Student: The target is a Mut7-C RNAse domain-containing protein from the PVC group: MKIGCHCGALIVDQADDLPHKGHLIPDQEWFATCDAIDGAVIDPVAAGRMDKEAAYHLARRIISRSARLMWQCRACGRLYIDGLDGQLRCFVPQGEPADREVLRSRPGPAEPGAAADGGRDPGSS

The starting binder is a nanobody: DVQLVESGGGLVQAGGSLRLSCAASGFTSSNSFTYWGRQAPGKGREWVSGILESMDLTAYASSVKGRFTISRDNAKNTLYLQMNNLKPEDTALYYCVKAVWSYDYSTGEYTSYEYWGQGTQVTVSS

Predicted complex (target, then binder):
């Protein structure tokens, strides 16, 4: 899939693990999504009633049913979100320079001692 | 107060079709997963197909996928199982189950309960 940004750049969605793509679960659906995984997947599997392949597929579908897609233009930072009507909504970053990495995954854990300092938790009890 | 009543079972030749019904009554919660299970003589219970009502999502055991179709009529509060291309190994007592749950996010308590129908017999002759 490809999305034309208002800035003239092209947003490409043709791979997994993209740093400029996100999945949004509305807060009104957050606990219902968790509860459905617990009640419709975890409980039947734990009771030995549901086969593993059906469980994997259902869990994935529960998450995806609740989520909307979002993309960020890597050139200008504009954020595009799927609307409930199937039309994209565009949001323009306010600051300069624009933050273009809003949807990037959390950085990996720091190496021990890297950026050491500043503080250790002194109160591990 | 919840009642599940299955119907539509019977005797059919291999390759034939049947449609099972599960009529539910007394039910007030949408936090539920309704499914068909089956139990052949001398064997354990096997999960067959289910529907997550709040999201209208269906799931199938690998042994029936492509042959069985689950559906729901919300106006009648009835779950259906269309069984096509039946095989002798599909012979079983078919029952519907409604699993309901609630989670109290302030206490971390999760509760769930299953309501069971009595079942309807399906016999597939070779």
């Amino acid at each position: 899939m490809k999305i034309g940004c208002h800035c003239g750049a092209l947003i490409v969605d043709q791979a997994d693990d993209l740093p400029h793509k996100g999945h949004l679960i509305p807060d009104q659906e957050w606990f219902a999504t968790c509860d459905a995984i617990d009640g419709a997947v975890i409980d039947p599997v734990a009771a030995g009633r549901m086969d593993k392949e059906a469980a994997y597929h259902l869990a994935r579908r529960i998450i995806s049913r609740s989520a909307r897609l979002m993309w960020q233009c890597r050139a200008c930072g504009r954020l595009y979100i799927d609307g409930l009507d199937g039309q994209l909504r565009c949001f323009v970053p306010q600051g300069e320079p624009a933050d273009r990495e809003v949807l990037r995954s959390r950085p990996g854990p720091a190496e021990p001692g890297a950026a050491a300092d500043g503080g250790r938790d002194p109160g591990s009890s | 107060d919840v009642q599940l009543v299955e119907s539509g079972g019977g005797l059919v030749q291999a390759g034939g079709s049947l449609r099972l019904s599960c009529a539910a009554s007394g039910f007030t919660s949408s936090n539920s997963f309704t499914y068909w299970g089956r139990q052949a003589p001398g064997k354990g219970r096997e999960w067959v197909s289910g529907i997550l009502e709040s999201m209208d999502l269906t799931a199938y055991a690998s042994s029936v996928k492509g042959r069985f179709t689950i559906s729901r009529d919300n106006a009648k509060n009835t779950l259906y199982l269309q069984m096509n291309n039946l095989k002798p190994e599909d012979t079983a007592l078919y029952y519907c189950v409604k699993a309901v749950w609630s989670y109290d996010y302030s206490t971390g308590e999760y509760t769930s309960y299953e309501y069971w129908g009595q079942g309807t017999q399906v016999t597939v002759s070779s």

Where do they meet?

Tutor: On a mostly helical patch of the target, where A36, A40, L58 and I62 offer nonpolar surface, D35, D38 and D43 negative charge, and R49, R61 and R65 positive charge. Numbering runs sequentially along each chain, without an antibody scheme. Every structure and outcome here is computed, and none is measured.

Student: Weaker or stronger: the binder with L52M?

Tutor: Weaker, by prediction. L52, in CDR2, rests against the target's A36 and I62, and with methionine no reliable pose emerges. Leucine's branched shape may suit that spot better. The starting sequence remains the working design.

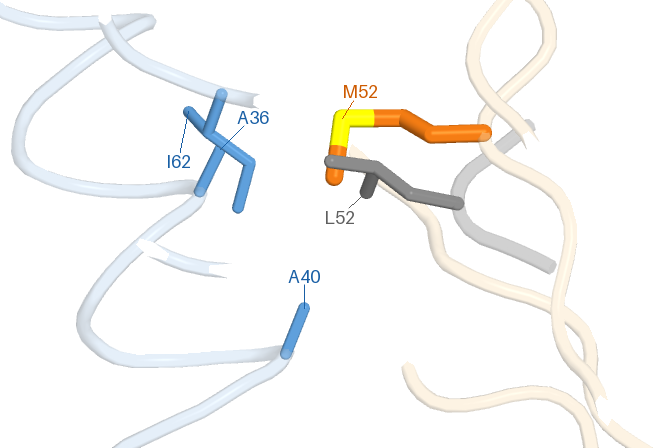
L52M beside target A36, A40 and I62, with the old side chain gray, the new one orange and target residues blue. The close-ups each come from a single predicted structure, whose polar contacts are dashed; the text follows the consensus of the predictions, so the two can differ.

Student: What happens to binding with F33W/Y105M?

Tutor: It is predicted to improve, so this becomes the working design. In CDR1, W33 covers the target's A40, P44, M50 and L58, as phenylalanine does. In CDR3, M105 still touches target F31 but gives up tyrosine's hydrogen bonds to that residue's backbone and to target D35. Binder W47 gains a hydrogen bond to target D51. Neither substitution can be credited alone.

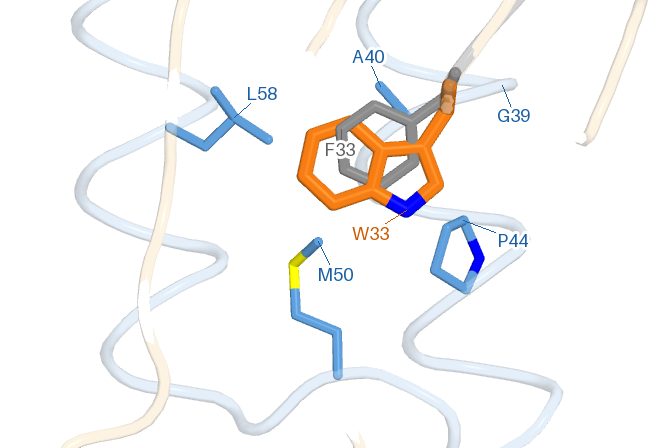
F33W with target A40, P44, M50 and L58.

Student: Tell me whether D56G/T58I affects binding.

Tutor: It seems to: predicted binding weakens sharply, leaving no dependable pose. Beforehand, CDR2's D56 only grazes target R65, and T58 hydrogen-bonds through its backbone to target R61. Isoleucine has the same backbone, so the contacts don't explain the loss, though glycine might loosen the loop.

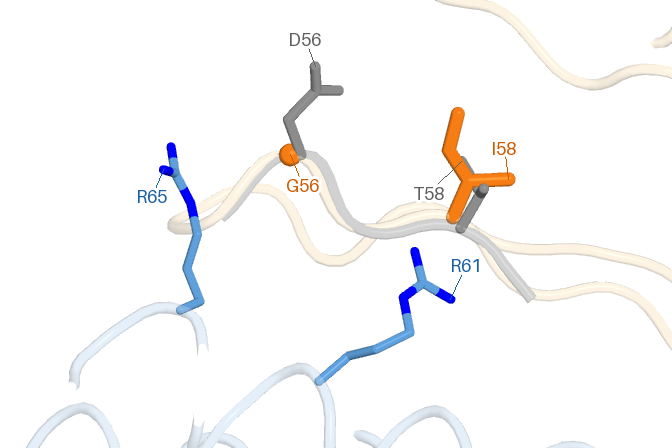
D56G/T58I with target R61 and R65.

Student: Is W101F/Y103I stronger or weaker than the working design?

Tutor: Weaker, as modelled. In CDR3, F101 keeps tryptophan's contacts with target D35, A36 and G39, while I103 keeps target D35 but loses F31. Both side chains shrink, so they may cover this helix less fully.

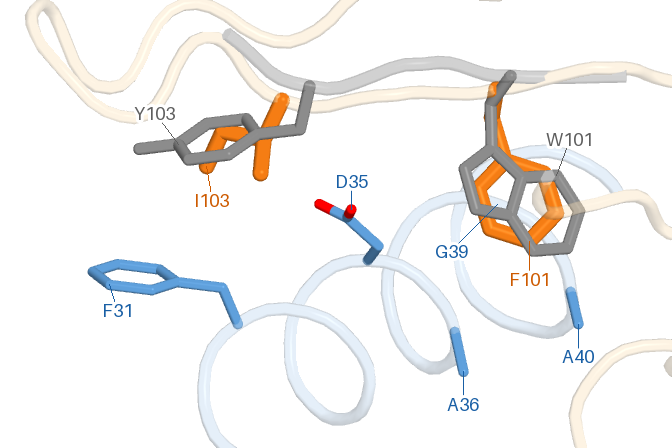
W101F/Y103I with target F31, D35, A36 and G39.

Student: I only have budget for improvements. Does Y35E/E114D qualify?

Tutor: It doesn't; computed binding is flat, and the working design stays. In CDR1, E35 adds a salt bridge to target R49, which tyrosine simply leans on, and CDR3's D114 preserves glutamate's bridge to that arginine. Binder S112 gains a hydrogen bond to target D43, while binder W47 loses its bond to D51. These changes may cancel out.

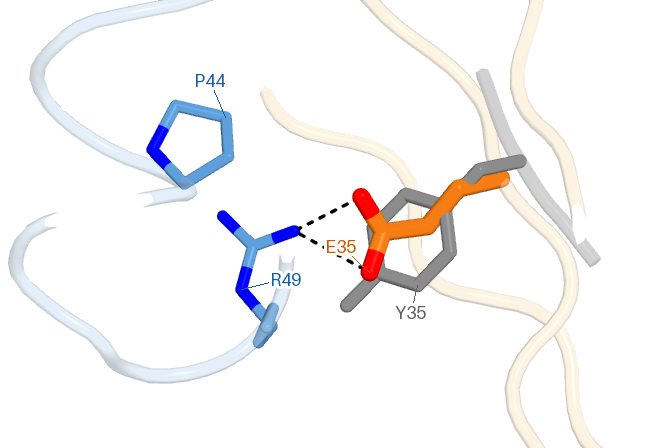
Y35E with target P44 and R49.

Student: With L52R/Y110W, does the binder become less sticky?

Tutor: Yes, far less in the prediction, which finds no convincing pose. L52 lies against target A36, A40 and I62, probably a poor home for a charge. CDR3's Y110 hydrogen-bonds to target D43 and the G39 backbone, and tryptophan lacks its hydroxyl. Either substitution could be responsible.

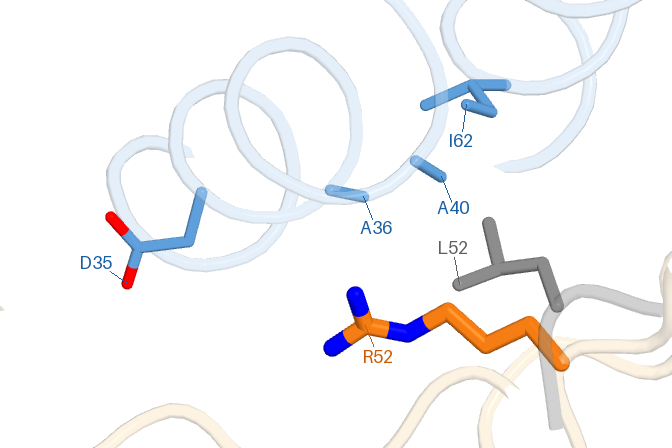
L52R with target D35, A36, A40 and I62.

Student: Weaker or stronger with L52V/D56R?

Tutor: Predicted to be much weaker, with the binder's placement uncertain. Valine may be too short for leucine's nonpolar contacts, and arginine puts a positive charge where D56 skims target R65. This step can't separate the two effects.

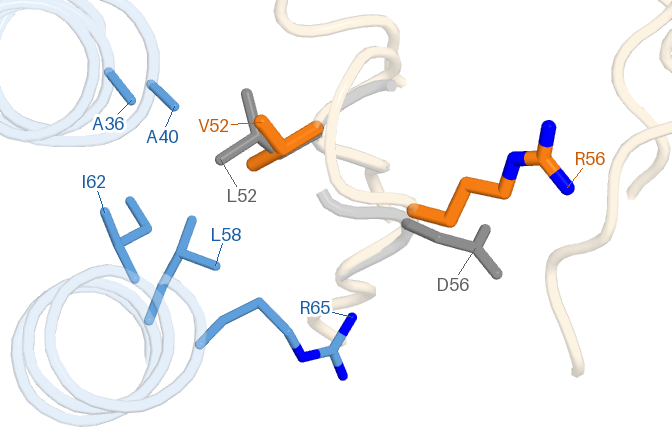
L52V/D56R laid onto the earlier design's pose, with target A36, A40, I62 and R65.

Student: What happens when the binder carries W33L/T58S?

Tutor: Binding is expected to deteriorate. L33 reaches target A40 but no longer P44, M50 or L58, and binder W47 lets go of target D51. S58 retains the backbone bond to target R61, though that doesn't prove serine harmless.

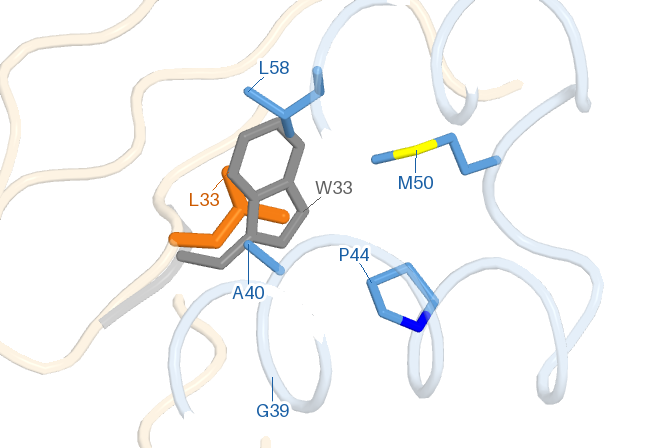
W33L with target A40, P44, M50 and L58.

Student: Does W33M affect binding?

Tutor: It seems to: predicted binding improves, and M33 joins the working design. Like leucine, methionine keeps only target A40, so its own contacts don't explain the gain. Elsewhere, binder W47 trades its target D51 contacts for a backbone-to-backbone hydrogen bond with R49. Binder R45 meets that arginine as Y35 leaves it, and binder A59 meets target L58. Perhaps a flexible side chain lets the surrounding surface settle better.

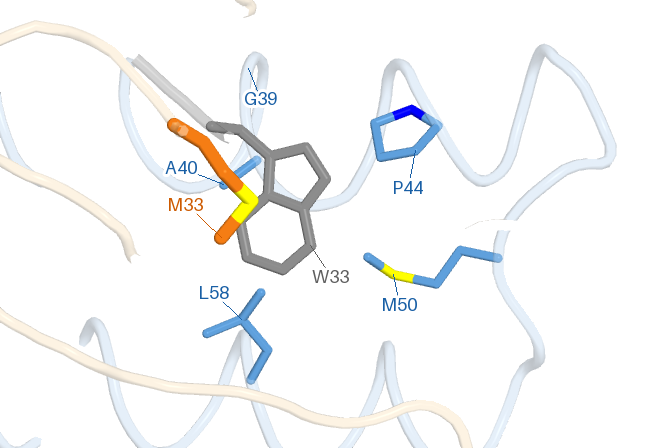
W33M with target A40, P44, M50 and L58.

Student: Is M55L/Y103H a stronger or weaker binder than the working design?

Tutor: Stronger, by prediction, and both substitutions carry forward. In CDR2, L55 repeats methionine's contacts with target I62 and R65. Where Y103 now touches only target D35, H103 also hydrogen-bonds to it and reaches target F31. A ring that donates a hydrogen bond plausibly suits this aromatic and acidic pair, but leucine may contribute too.

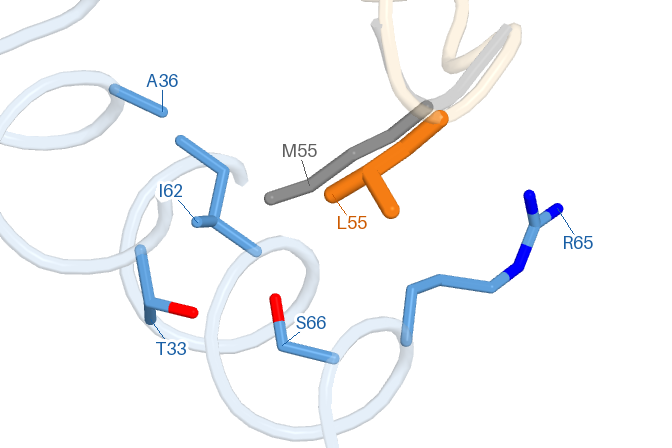
M55L with target A36, I62, R65 and S66.

Student: Does L55F/L57P earn a place in my budget?

Tutor: It doesn't; modelled binding drops steeply. Both CDR2 leucines touch target I62, and neither replacement does, although both stay against target R65. Binder S62 also loses a hydrogen bond to target D51. Uncovering the isoleucine is a plausible cost.

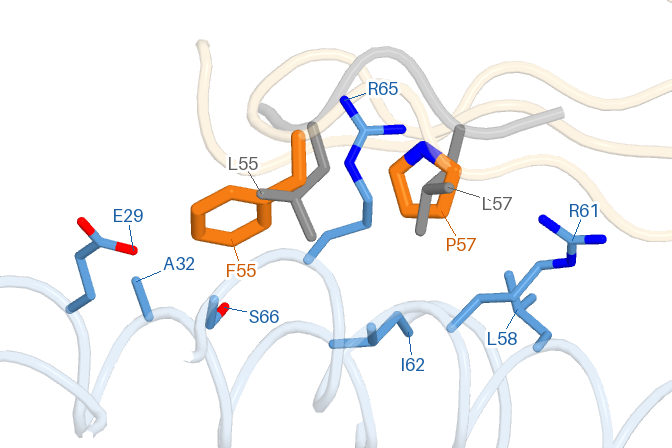
L55F/L57P with target L58, R61, I62 and R65.

Student: Does L52P/S112L make the binder less sticky?

Tutor: Yes, far less as computed, and no trustworthy pose remains. Proline may distort CDR2 where L52 meets target A36 and I62, while leucine can't reproduce the side-chain hydrogen bond from CDR3's S112 to target D43.

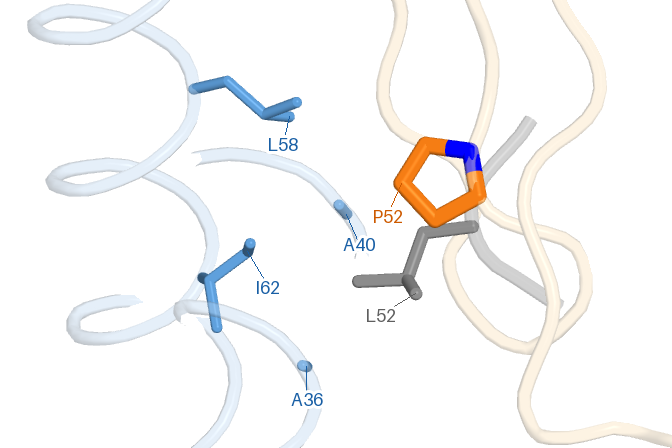
L52P with target A36, A40, L58 and I62.

Student: Weaker or stronger: L57P alone?

Tutor: Much weaker in the prediction, so proline does harm even without L55F. Of leucine's target partners, R61, I62 and R65, it keeps only R61. The bond from binder S62 to target D51 goes again, and a new salt bridge from binder K65 to target E53 apparently can't compensate.

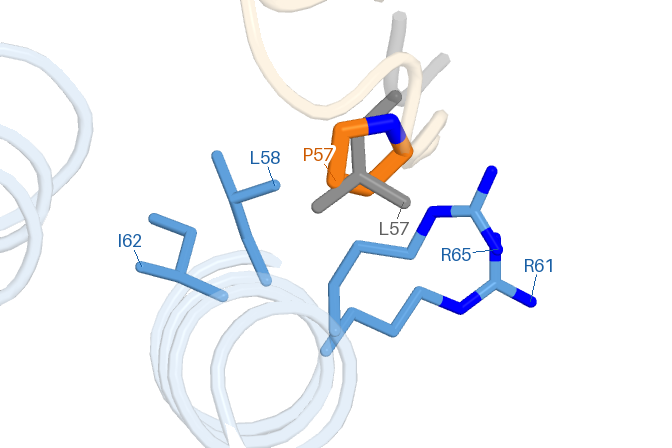
L57P with target L58, R61, I62 and R65.

Student: What happens to binding with W101T/E114Q?

Tutor: It is predicted to deteriorate badly, without a credible pose. W101 spreads over target D35, A36, G39 and A40, where small residues leave room for a broad ring that threonine can't mimic. Glutamine removes the charge behind E114's salt bridge to target R49. Both losses could matter.

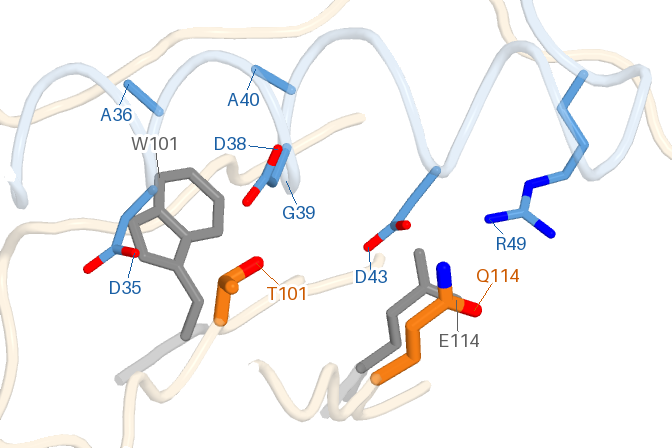
W101T/E114Q with target D35, A36, G39, A40 and R49.

Student: Tell me whether L57Y/Y110K changes binding.

Tutor: It seems to: computed binding weakens greatly, and the pose is unresolved. Tyrosine may crowd leucine's place among target R61, I62 and R65. Lysine might suit the target's D35, D38 and D43 by charge, but it lacks the ring and hydroxyl that Y110 uses there.

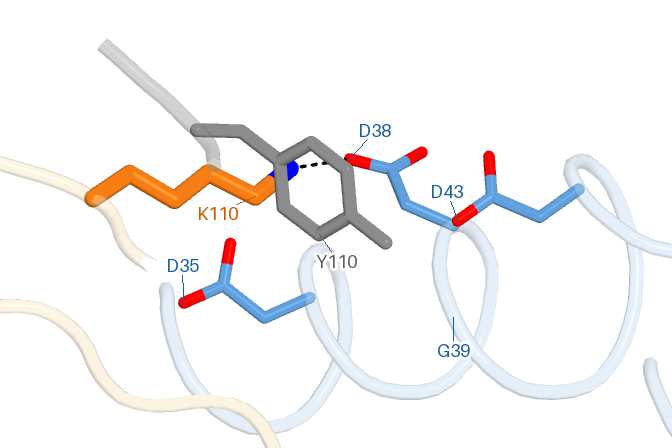
Y110K with target D35, D38, G39 and D43.

Student: Would L57D qualify for my budget?

Tutor: No; predicted binding goes far down. Aspartate forms salt bridges with target R61 and R65, yet loses leucine's contact with target I62, as does binder L55. Nonpolar cover there seems worth more than charge pairs that must compete with water.

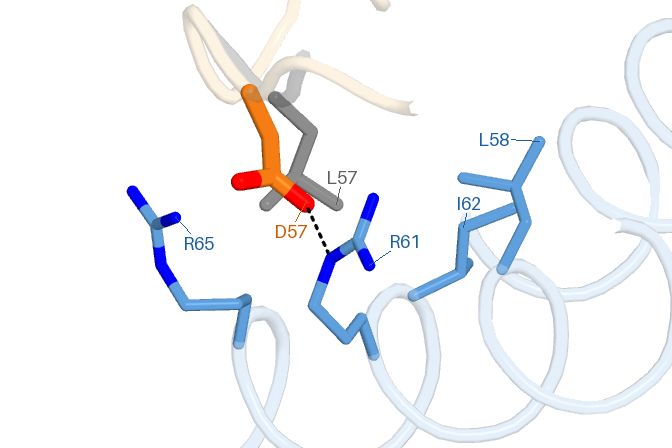
L57D with target L58, R61, I62 and R65.

Student: With M33T/H103Y, is the binder less sticky?

Tutor: Yes, it is expected to be. T33 still touches target A40, but Y103 only brushes target D35, without histidine's hydrogen bond or its contact with target F31. Binder M105 loses F31 as well. That points toward position 103, without clearing threonine.

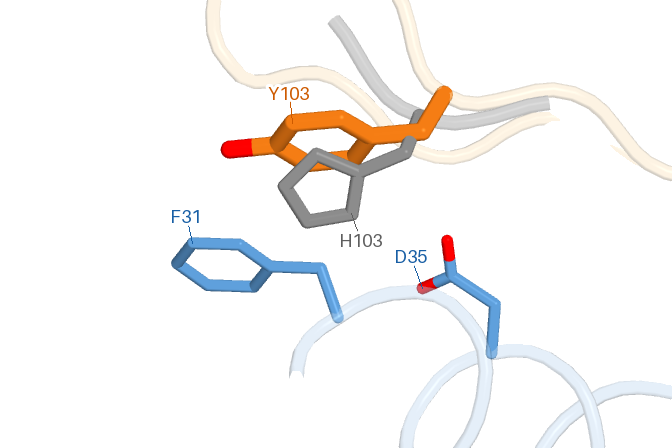
H103Y with target F31 and D35.

Student: Which design comes out best overall?

Tutor: The one carrying F33M/M55L/Y103H/Y105M relative to the start. Its predicted binding is far better, with moderate confidence in the modelled interface: DVQLVESGGGLVQAGGSLRLSCAASGFTSSNSMTYWGRQAPGKGREWVSGILESLDLTAYASSVKGRFTISRDNAKNTLYLQMNNLKPEDTALYYCVKAVWSHDMSTGEYTSYEYWGQGTQVTVSS

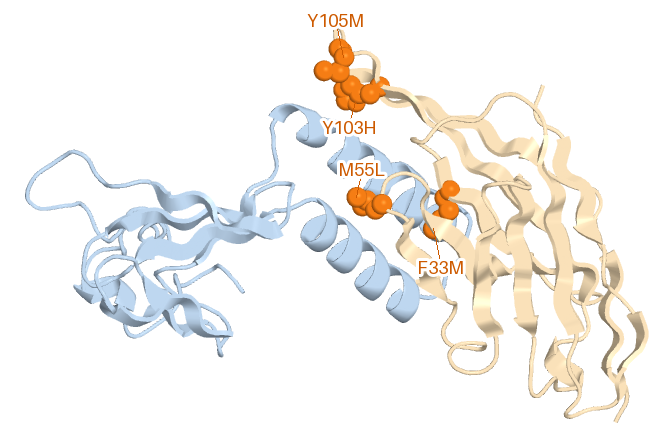
The final complex, with the target pale blue, the binder pale orange and side chains that differ from the start as orange spheres.

Student: So what does this target want from a binder?

Tutor: The predictions favor leucines at binder positions 52, 55 and 57 around target I62, and methionine at 33 against target A40. In CDR3 they favor a broad W101 over target A36 and G39, H103 and M105 by target F31, and hydroxyls on Y110 and S112 for target D43, though that evidence, like the evidence for L55, comes from paired substitutions. Target R49 is held by binder Y35, R45, W47, W116 and an acid at 114, and adding a second acid shows no net benefit in the pair tried. The predictions argue against replacing L52, shrinking W101, or putting proline or aspartate at 57, even when new salt bridges appear.